Client: The target is a Magnetospirillum cation transporter, or possibly one domain of it: MDKVAALEVRHRISLAGSAEIAAAALAGLPGLVQVEGRGQRLDLAYDLRLVNLDSILTVVRLAGIQPKTSMLARLHRAWIRFTDDNALSSATDPGHGCCSRPPKGR

The starting design is a 74-residue minibinder: PEEAAKALRKITEIYLRIMEIMRELAKKMSPSMRMMVQSIMEMIMLVLAYIAYRFEAIAEREEEKRRKKEEQNQ

Predicted starting complex, target first:
């Protein structure tokens, strides 16, 4: 099978509990490039080829931490899922702007 | 205010369902079309998020006023 190139994305997730505990629970999860928890914010960097947000949140829930359930948090996570899928699709297409264009412009 | 919150939740739920449908459709779209759809969905999401943010801030203020009123009545 052909390898897909690493596809790192970074997102911030709001939790209803300690992000430090959630970050500790996520340590060593395959595909997780970086994790930091501060208060109720969990900063994630992960490879979409190996893991997705749903897998990460499953581990967080097993640690006893629930994601925040407000309308804003739900919208934000749905947006993350949508844009993650689109980034993965674009990484398989010629001419996407991933590495040649601008994290800076966004 | 309770009617507006119910309407916002219903609209948010509908938008979330549309997002799930668009995830499946976007996989079949050209890169140009995917980018255009993402931009449109982003604009709609930002409007909904702003309204939800304002509503949540108002609710927080009302909780604080209620607490102060309870302290006065004790």
């Amino acid at each position: 099978m052909d390898k897909v190139a690493a596809l790192e994305v970074r997102h911030r997730i709001s939790l209803a509990g300690s992000a430090e505990i959630a970050a500790a629970a996520l340590a060593g999860l395959p595909g997780l490039v970086q994790v930091e928890g501060r208060g109720q914010r969990l900063d994630l960097a992960y490879d979409l080829r190996l893991v997705n947000l749903d897998s990460i949140l499953t581990v967080v829930r097993l640690a006893g931490i629930q994601p925040k359930t407000s309308m804003l948090a739900r919208l934000h996570r749905a947006w993350i899922r949508f844009t993650d899928d689109n980034a993965l699709s674009s990484a398989t297409d010629p001419g996407h702007g991933c590495c040649s264009r601008p994290p800076k412009g966004r | 205010p309770e009617e507006a919150a119910k309407a916002l939740r219903k609209i948010t739920e509908i938008y979330l369902r549309i997002m799930e449908i668009m995830r499946e459709l976007a996989k079949k779209m050209s890169p140009s079309m995917r980018m255009m759809v993402q931009s449109i969905m982003e604009m709609i999401m930002l409007v909904l998020a702003y309204i939800a943010y304002r509503f949540e801030a108002i609710a927080e203020r009302e909780e604080e006023k209620r607490r102060k009123k309870e302290e006065q009545n004790q």

How does it sit?

Consultant: Two binder helices lie against a mostly helical stretch of the target, covering its Met71, Leu72, Leu75, Trp79 and Phe82. Binder Glu13, Arg23 and Arg34 form salt bridges with target Arg74, Asp85 and Asp93, respectively. All structures and binding effects here come from computation, not measurement.

Client: If you tried Q38S in the binder, what would you anticipate?

Consultant: A decline in predicted binding. Gln38, on the second helix, lies against target Trp79, Phe82 and Thr83 and hydrogen-bonds to Asn86. Serine is probably too short to do both jobs, and the variant has no reliable placement.

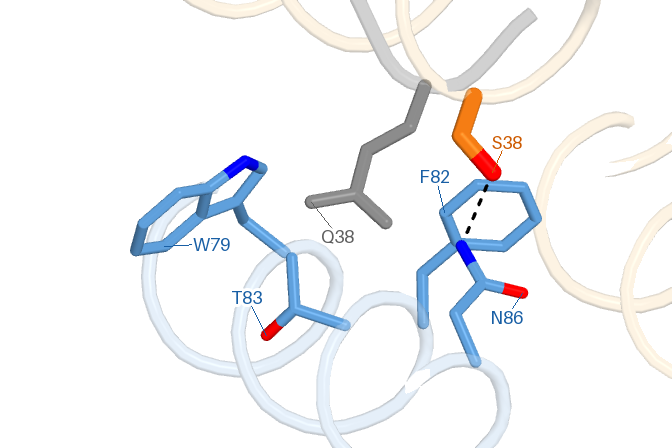
Q38S near target Trp79, Phe82, Thr83 and Asn86, with the old side chain gray, the new one orange and target residues blue. Throughout, dashed lines are the polar contacts of just the one model drawn; a bond that most other predictions lack is treated as absent in the text.

Client: Does binding survive M45A intact?

Consultant: No, it is predicted to weaken sharply. Met45, also on the second helix, rests on target Trp79. Alanine likely leaves that ring uncovered, and the binding arrangement becomes uncertain.

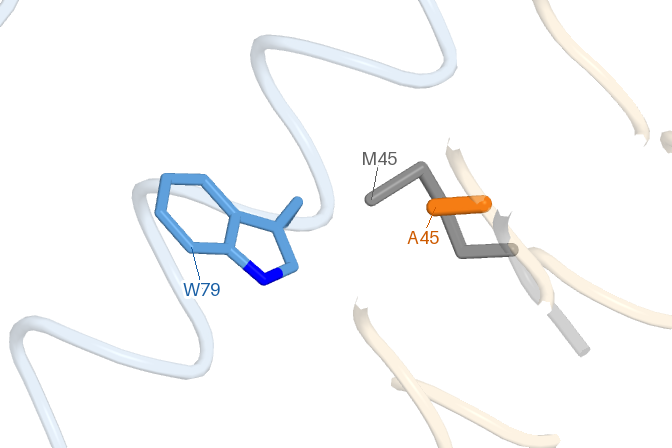
M45A beside target Trp79.

Client: Is the M19T variant a stronger binder than the parent sequence?

Consultant: No, far weaker in the prediction. Met19 reaches from the first helix to target Ala78, Trp79 and Phe82. Threonine is shorter, partly polar and less suited to helices, which may be why no dependable complex emerges.

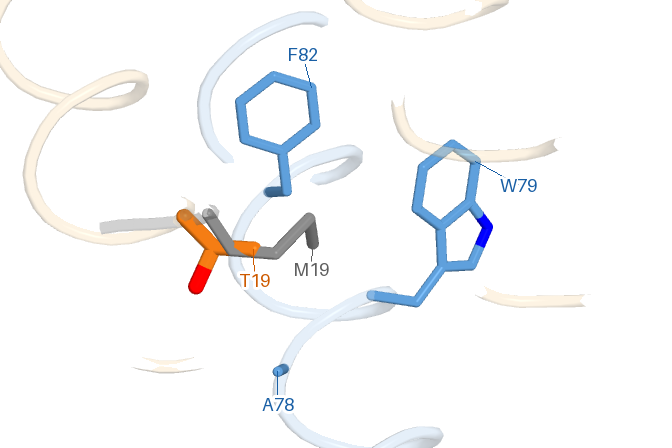
M19T with target Ala78, Trp79 and Phe82.

Client: Where does R23W stand relative to the parent sequence?

Consultant: Far behind in modelled binding. Binder Arg23 lies along target Arg81 and Phe82 and pairs with Asp85. Tryptophan gives up that charge pairing and may be too bulky here; the variant cannot be placed with confidence.

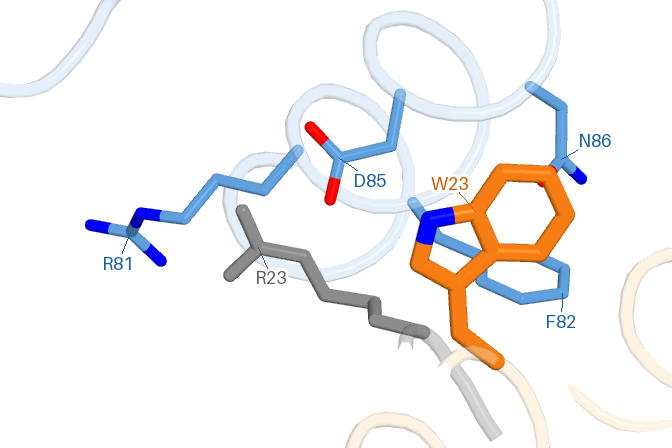
R23W laid onto the earlier design's pose, near target Arg81, Phe82 and Asp85.

Client: What's the binding outcome of M45Y?

Consultant: A predicted improvement. Where methionine meets only target Trp79, tyrosine also reaches Leu75 and His76, so its broad ring seems to cover this surface better. Binder Glu56 also gains a hydrogen bond to target Ser70. M45Y joins the parent sequence.

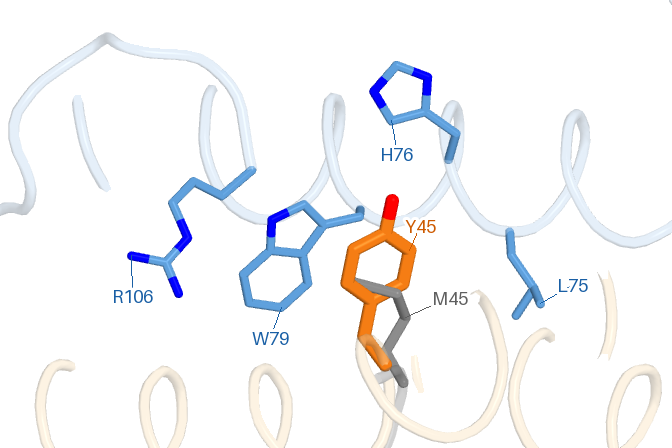
M45Y with target Leu75, His76 and Trp79.

Client: What would you anticipate from M19L?

Consultant: An improvement in computed binding. In the current parent sequence, Met19 touches target Trp79 and Phe82; leucine holds both and adds Ala78, though binder Leu8 loses target Met71. Unlike threonine, leucine is fully nonpolar and favors helices, which plausibly suits this patch. M19L is carried forward too.

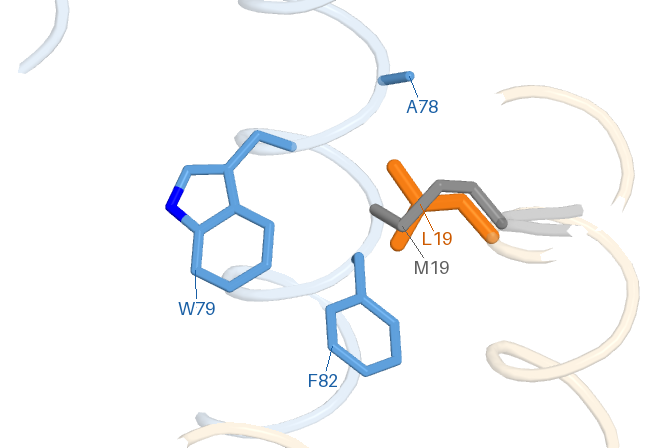
M19L with target Ala78, Trp79 and Phe82.

Client: Does binding survive L16M?

Consultant: Yes, and it is predicted to improve. Leu16, on the first helix, sits against target Arg74 and Leu75. The longer, more flexible methionine keeps those and extends to Ala78, probably filling the space better. The parent sequence now includes L16M.

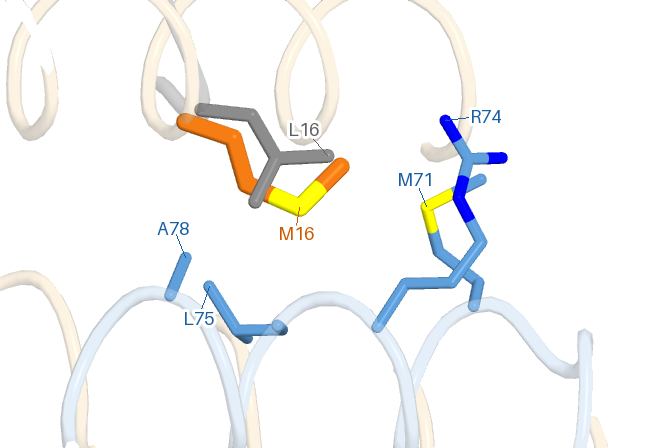
L16M with target Arg74, Leu75 and Ala78.

Client: Is the E56D variant a stronger binder?

Consultant: No, it is expected to be weaker. Binder Glu56 leans on target Leu72 and hydrogen-bonds to the backbone of Met71 and Leu72. Aspartate keeps those bonds, adds one to Ser70 and shifts its packing to Ser70 and Met71. These contacts don't readily explain the decline.

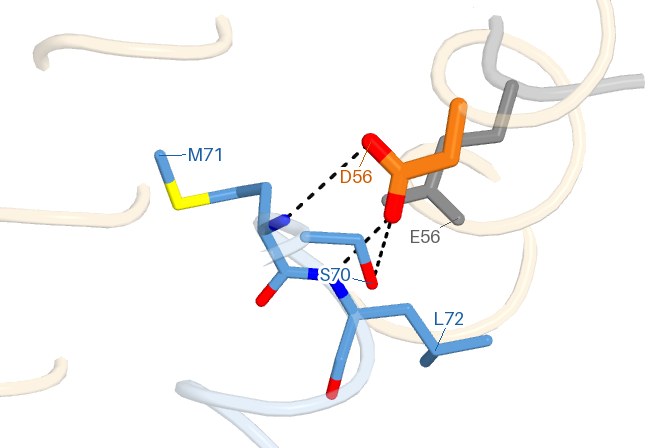
E56D near target Ser70, Met71 and Leu72.

Client: Where does Y45D stand?

Consultant: Far behind the parent sequence in predicted binding. The ring covering target Leu75, His76 and Trp79 gives way to a small charged group, probably costly to bury there. No trustworthy placement remains.

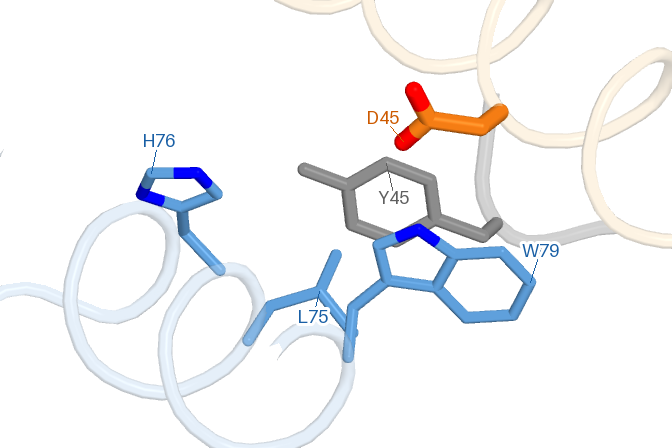
Y45D laid onto the earlier design's pose, by target Leu75, His76 and Trp79.

Client: What's the outcome of Y53A?

Consultant: No meaningful shift in computed binding. Binder Tyr53 rests on target Leu72, which alanine only grazes, so this ring appears to contribute little. Tyr53 stays.

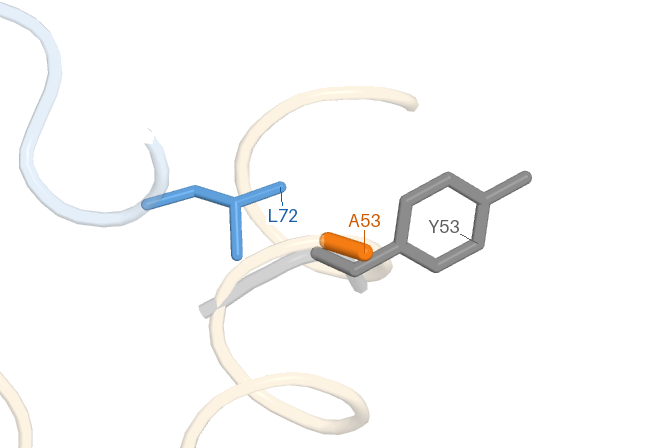
Y53A beside target Leu72.

Client: If you tried Q38D, what would you expect?

Consultant: A predicted decline. Aspartate only brushes target Trp79, Phe82 and Asn86, losing glutamine's close packing and hydrogen bond. Binder Arg34 also loses its hydrogen bond to target Ser90. As with serine, the side chain seems too short.

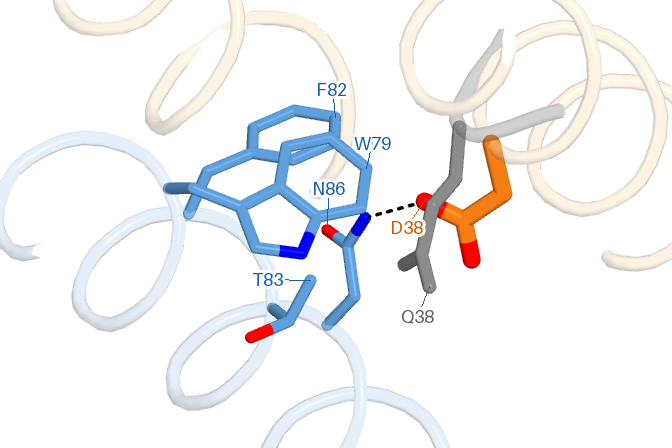
Q38D with target Trp79, Phe82, Thr83 and Asn86.

Client: Does binding survive M41L intact?

Consultant: Yes, intact in the prediction. Either residue at binder position 41 nestles against target Trp79 and Phe82, suggesting that similar hydrophobic bulk is enough. With no gain, Met41 remains.

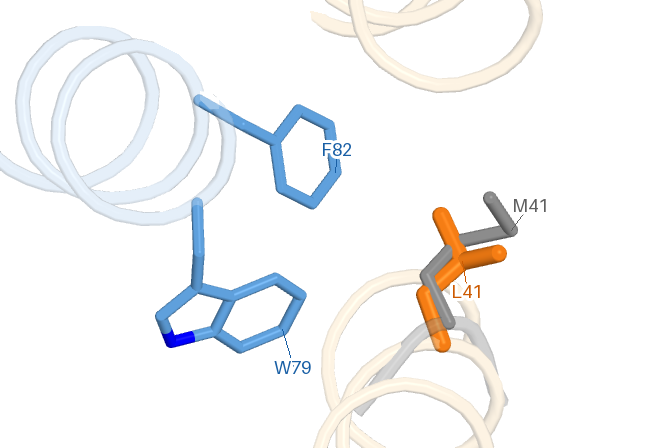
M41L against target Trp79 and Phe82.

Client: Is the R9V variant stronger than the parent sequence?

Consultant: No, equivalent as modelled, so it isn't kept. Valine touches target Met71 just as binder Arg9 does, which implies that the charge matters little here.

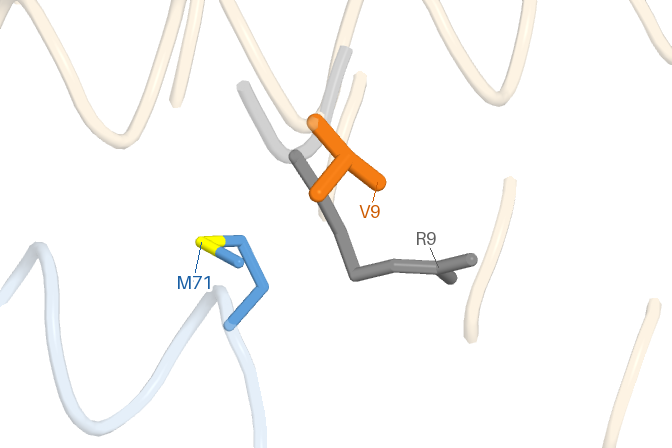
R9V beside target Met71.

Client: Where does A49L stand?

Consultant: Far behind in predicted binding. Binder Ala49 lightly touches target Leu72 and Leu75, while leucine only skims Leu72. Binder Glu56 also loses its hydrogen bond to the backbone of target Met71. The extra bulk may prevent the second helix from seating closely.

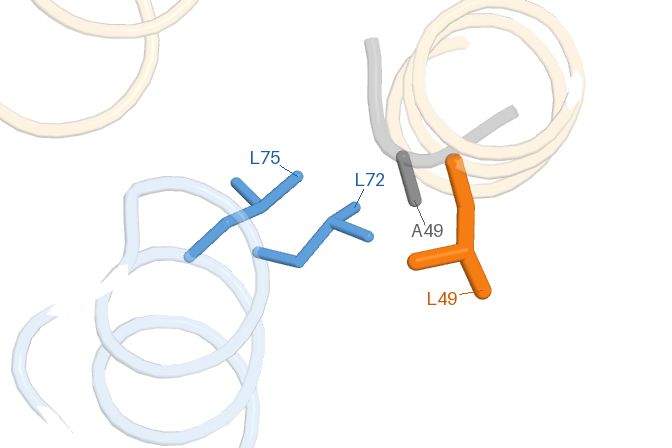
A49L near target Leu72 and Leu75.

Client: What's the binding outcome of K27H?

Consultant: A predicted reduction. Binder Lys27 grazes target Asp85 and Ser89; histidine makes no lasting contact. Binder Pro31 picks up target His96, but Arg34 loses target Asn86 and Ser90, and Glu13 loses target Met71. Lysine's positive charge near Asp85 may help position the binder.

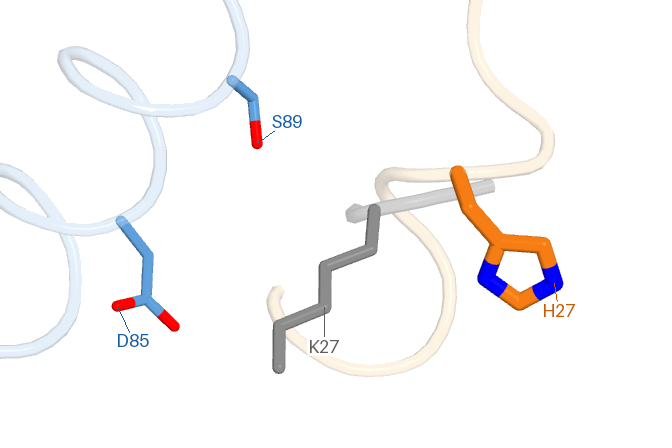
K27H near target Asp85 and Ser89.

Client: What would you anticipate from R23K?

Consultant: A decline in modelled binding. Lysine still touches target Phe82 and Asp85 but loses the salt bridge and the contact with Arg81, while binder Glu13 slips off target Met71. Arginine's longer reach and broad charged tip seem worth having, even near the like charge of Arg81.

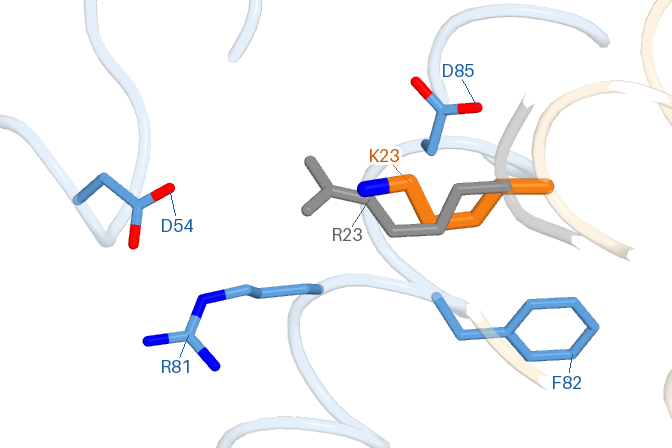
R23K with target Arg81, Phe82 and Asp85.

Client: Does binding survive L48S intact?

Consultant: No, it is predicted to weaken. Both residues at binder position 48 make only glancing contact with target Leu75, but binder Glu13 loses its salt bridge to target Arg74. The effect may be indirect, with leucine supporting the binder's own helix packing.

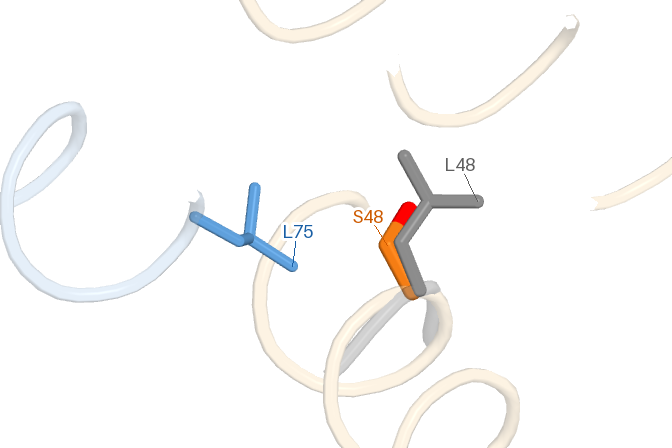
L48S beside target Leu75.

Client: Is the Y45L variant a stronger binder?

Consultant: No, its computed binding is much weaker. Leucine keeps target Leu75 and Trp79 but misses His76, and binder Glu56 loses its hydrogen bonds to the backbone of target Met71 and Leu72. Hydrophobicity alone apparently cannot replace tyrosine's reach and flat ring.

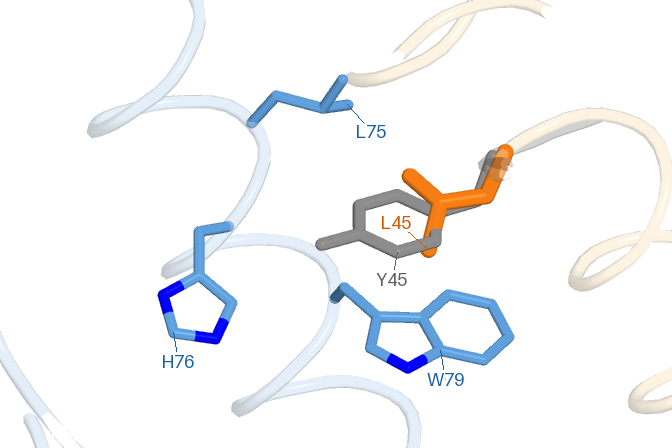
Y45L with target Leu75, His76 and Trp79.

Client: Where does T12E stand relative to the parent sequence?

Consultant: Far behind in the prediction. Binder Thr12 sits against target Met71 and Leu75. Glutamate keeps Met71, loses Leu75 and forms a salt bridge with Arg74, while binder Glu13 loses its own. Binder Leu8 and Ala52 also replace Arg9 and Glu13 against Met71. The new charge seems merely to move an existing bridge while disturbing a nonpolar patch.

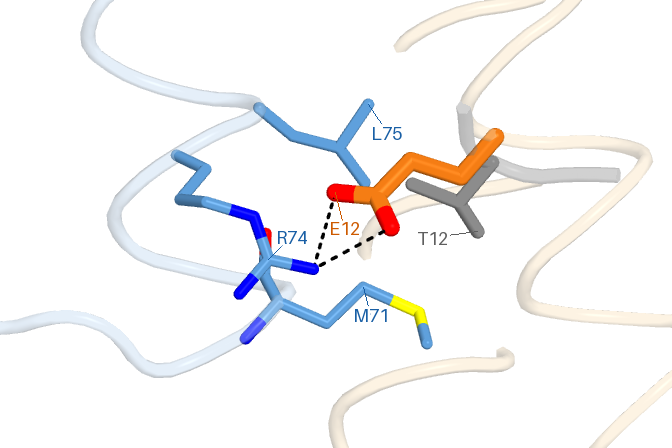
T12E with target Met71, Arg74 and Leu75.

Client: Which design is best overall?

Consultant: The one carrying M45Y, M19L and L16M, which has a confidently modelled interface and far better predicted binding than the start: PEEAAKALRKITEIYMRILEIMRELAKKMSPSMRMMVQSIMEMIYLVLAYIAYRFEAIAEREEEKRRKKEEQNQ

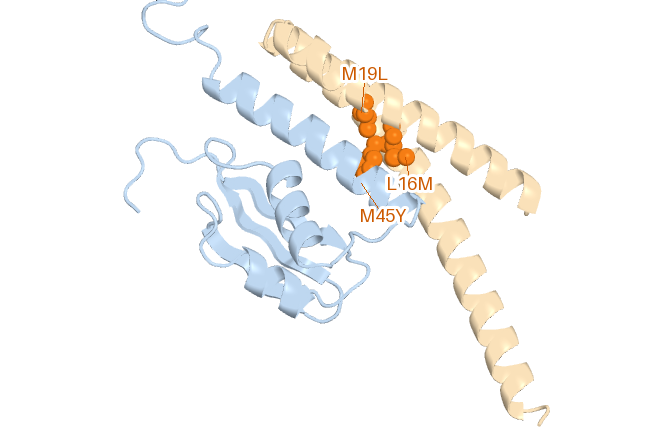
The whole final complex, with the target pale blue, the binder pale orange and side chains that differ from the start as orange spheres.

Client: What does this target want from a binder?

Consultant: The predictions favor close coverage of its Leu75, His76, Ala78, Trp79 and Phe82. On the binder, that means tyrosine at 45, leucine at 19, methionine at 16, and methionine or leucine at 41. Around that core they favor long polar side chains: Gln38 for target Asn86, Arg23 and Lys27 toward target Asp85, and Glu56 by the backbone of target Met71 and Leu72. Binder Thr12, the small Ala49 and the hydrophobic Leu48 are best retained, while positions 9 and 53 tolerate the smaller residues tried.

They disfavor shortening 38 or 56, threonine at 19, lysine or tryptophan at 23, extra bulk at 49, giving up the ring at 45, and negative charge at 12 or 45, where the binder meets largely nonpolar target surface.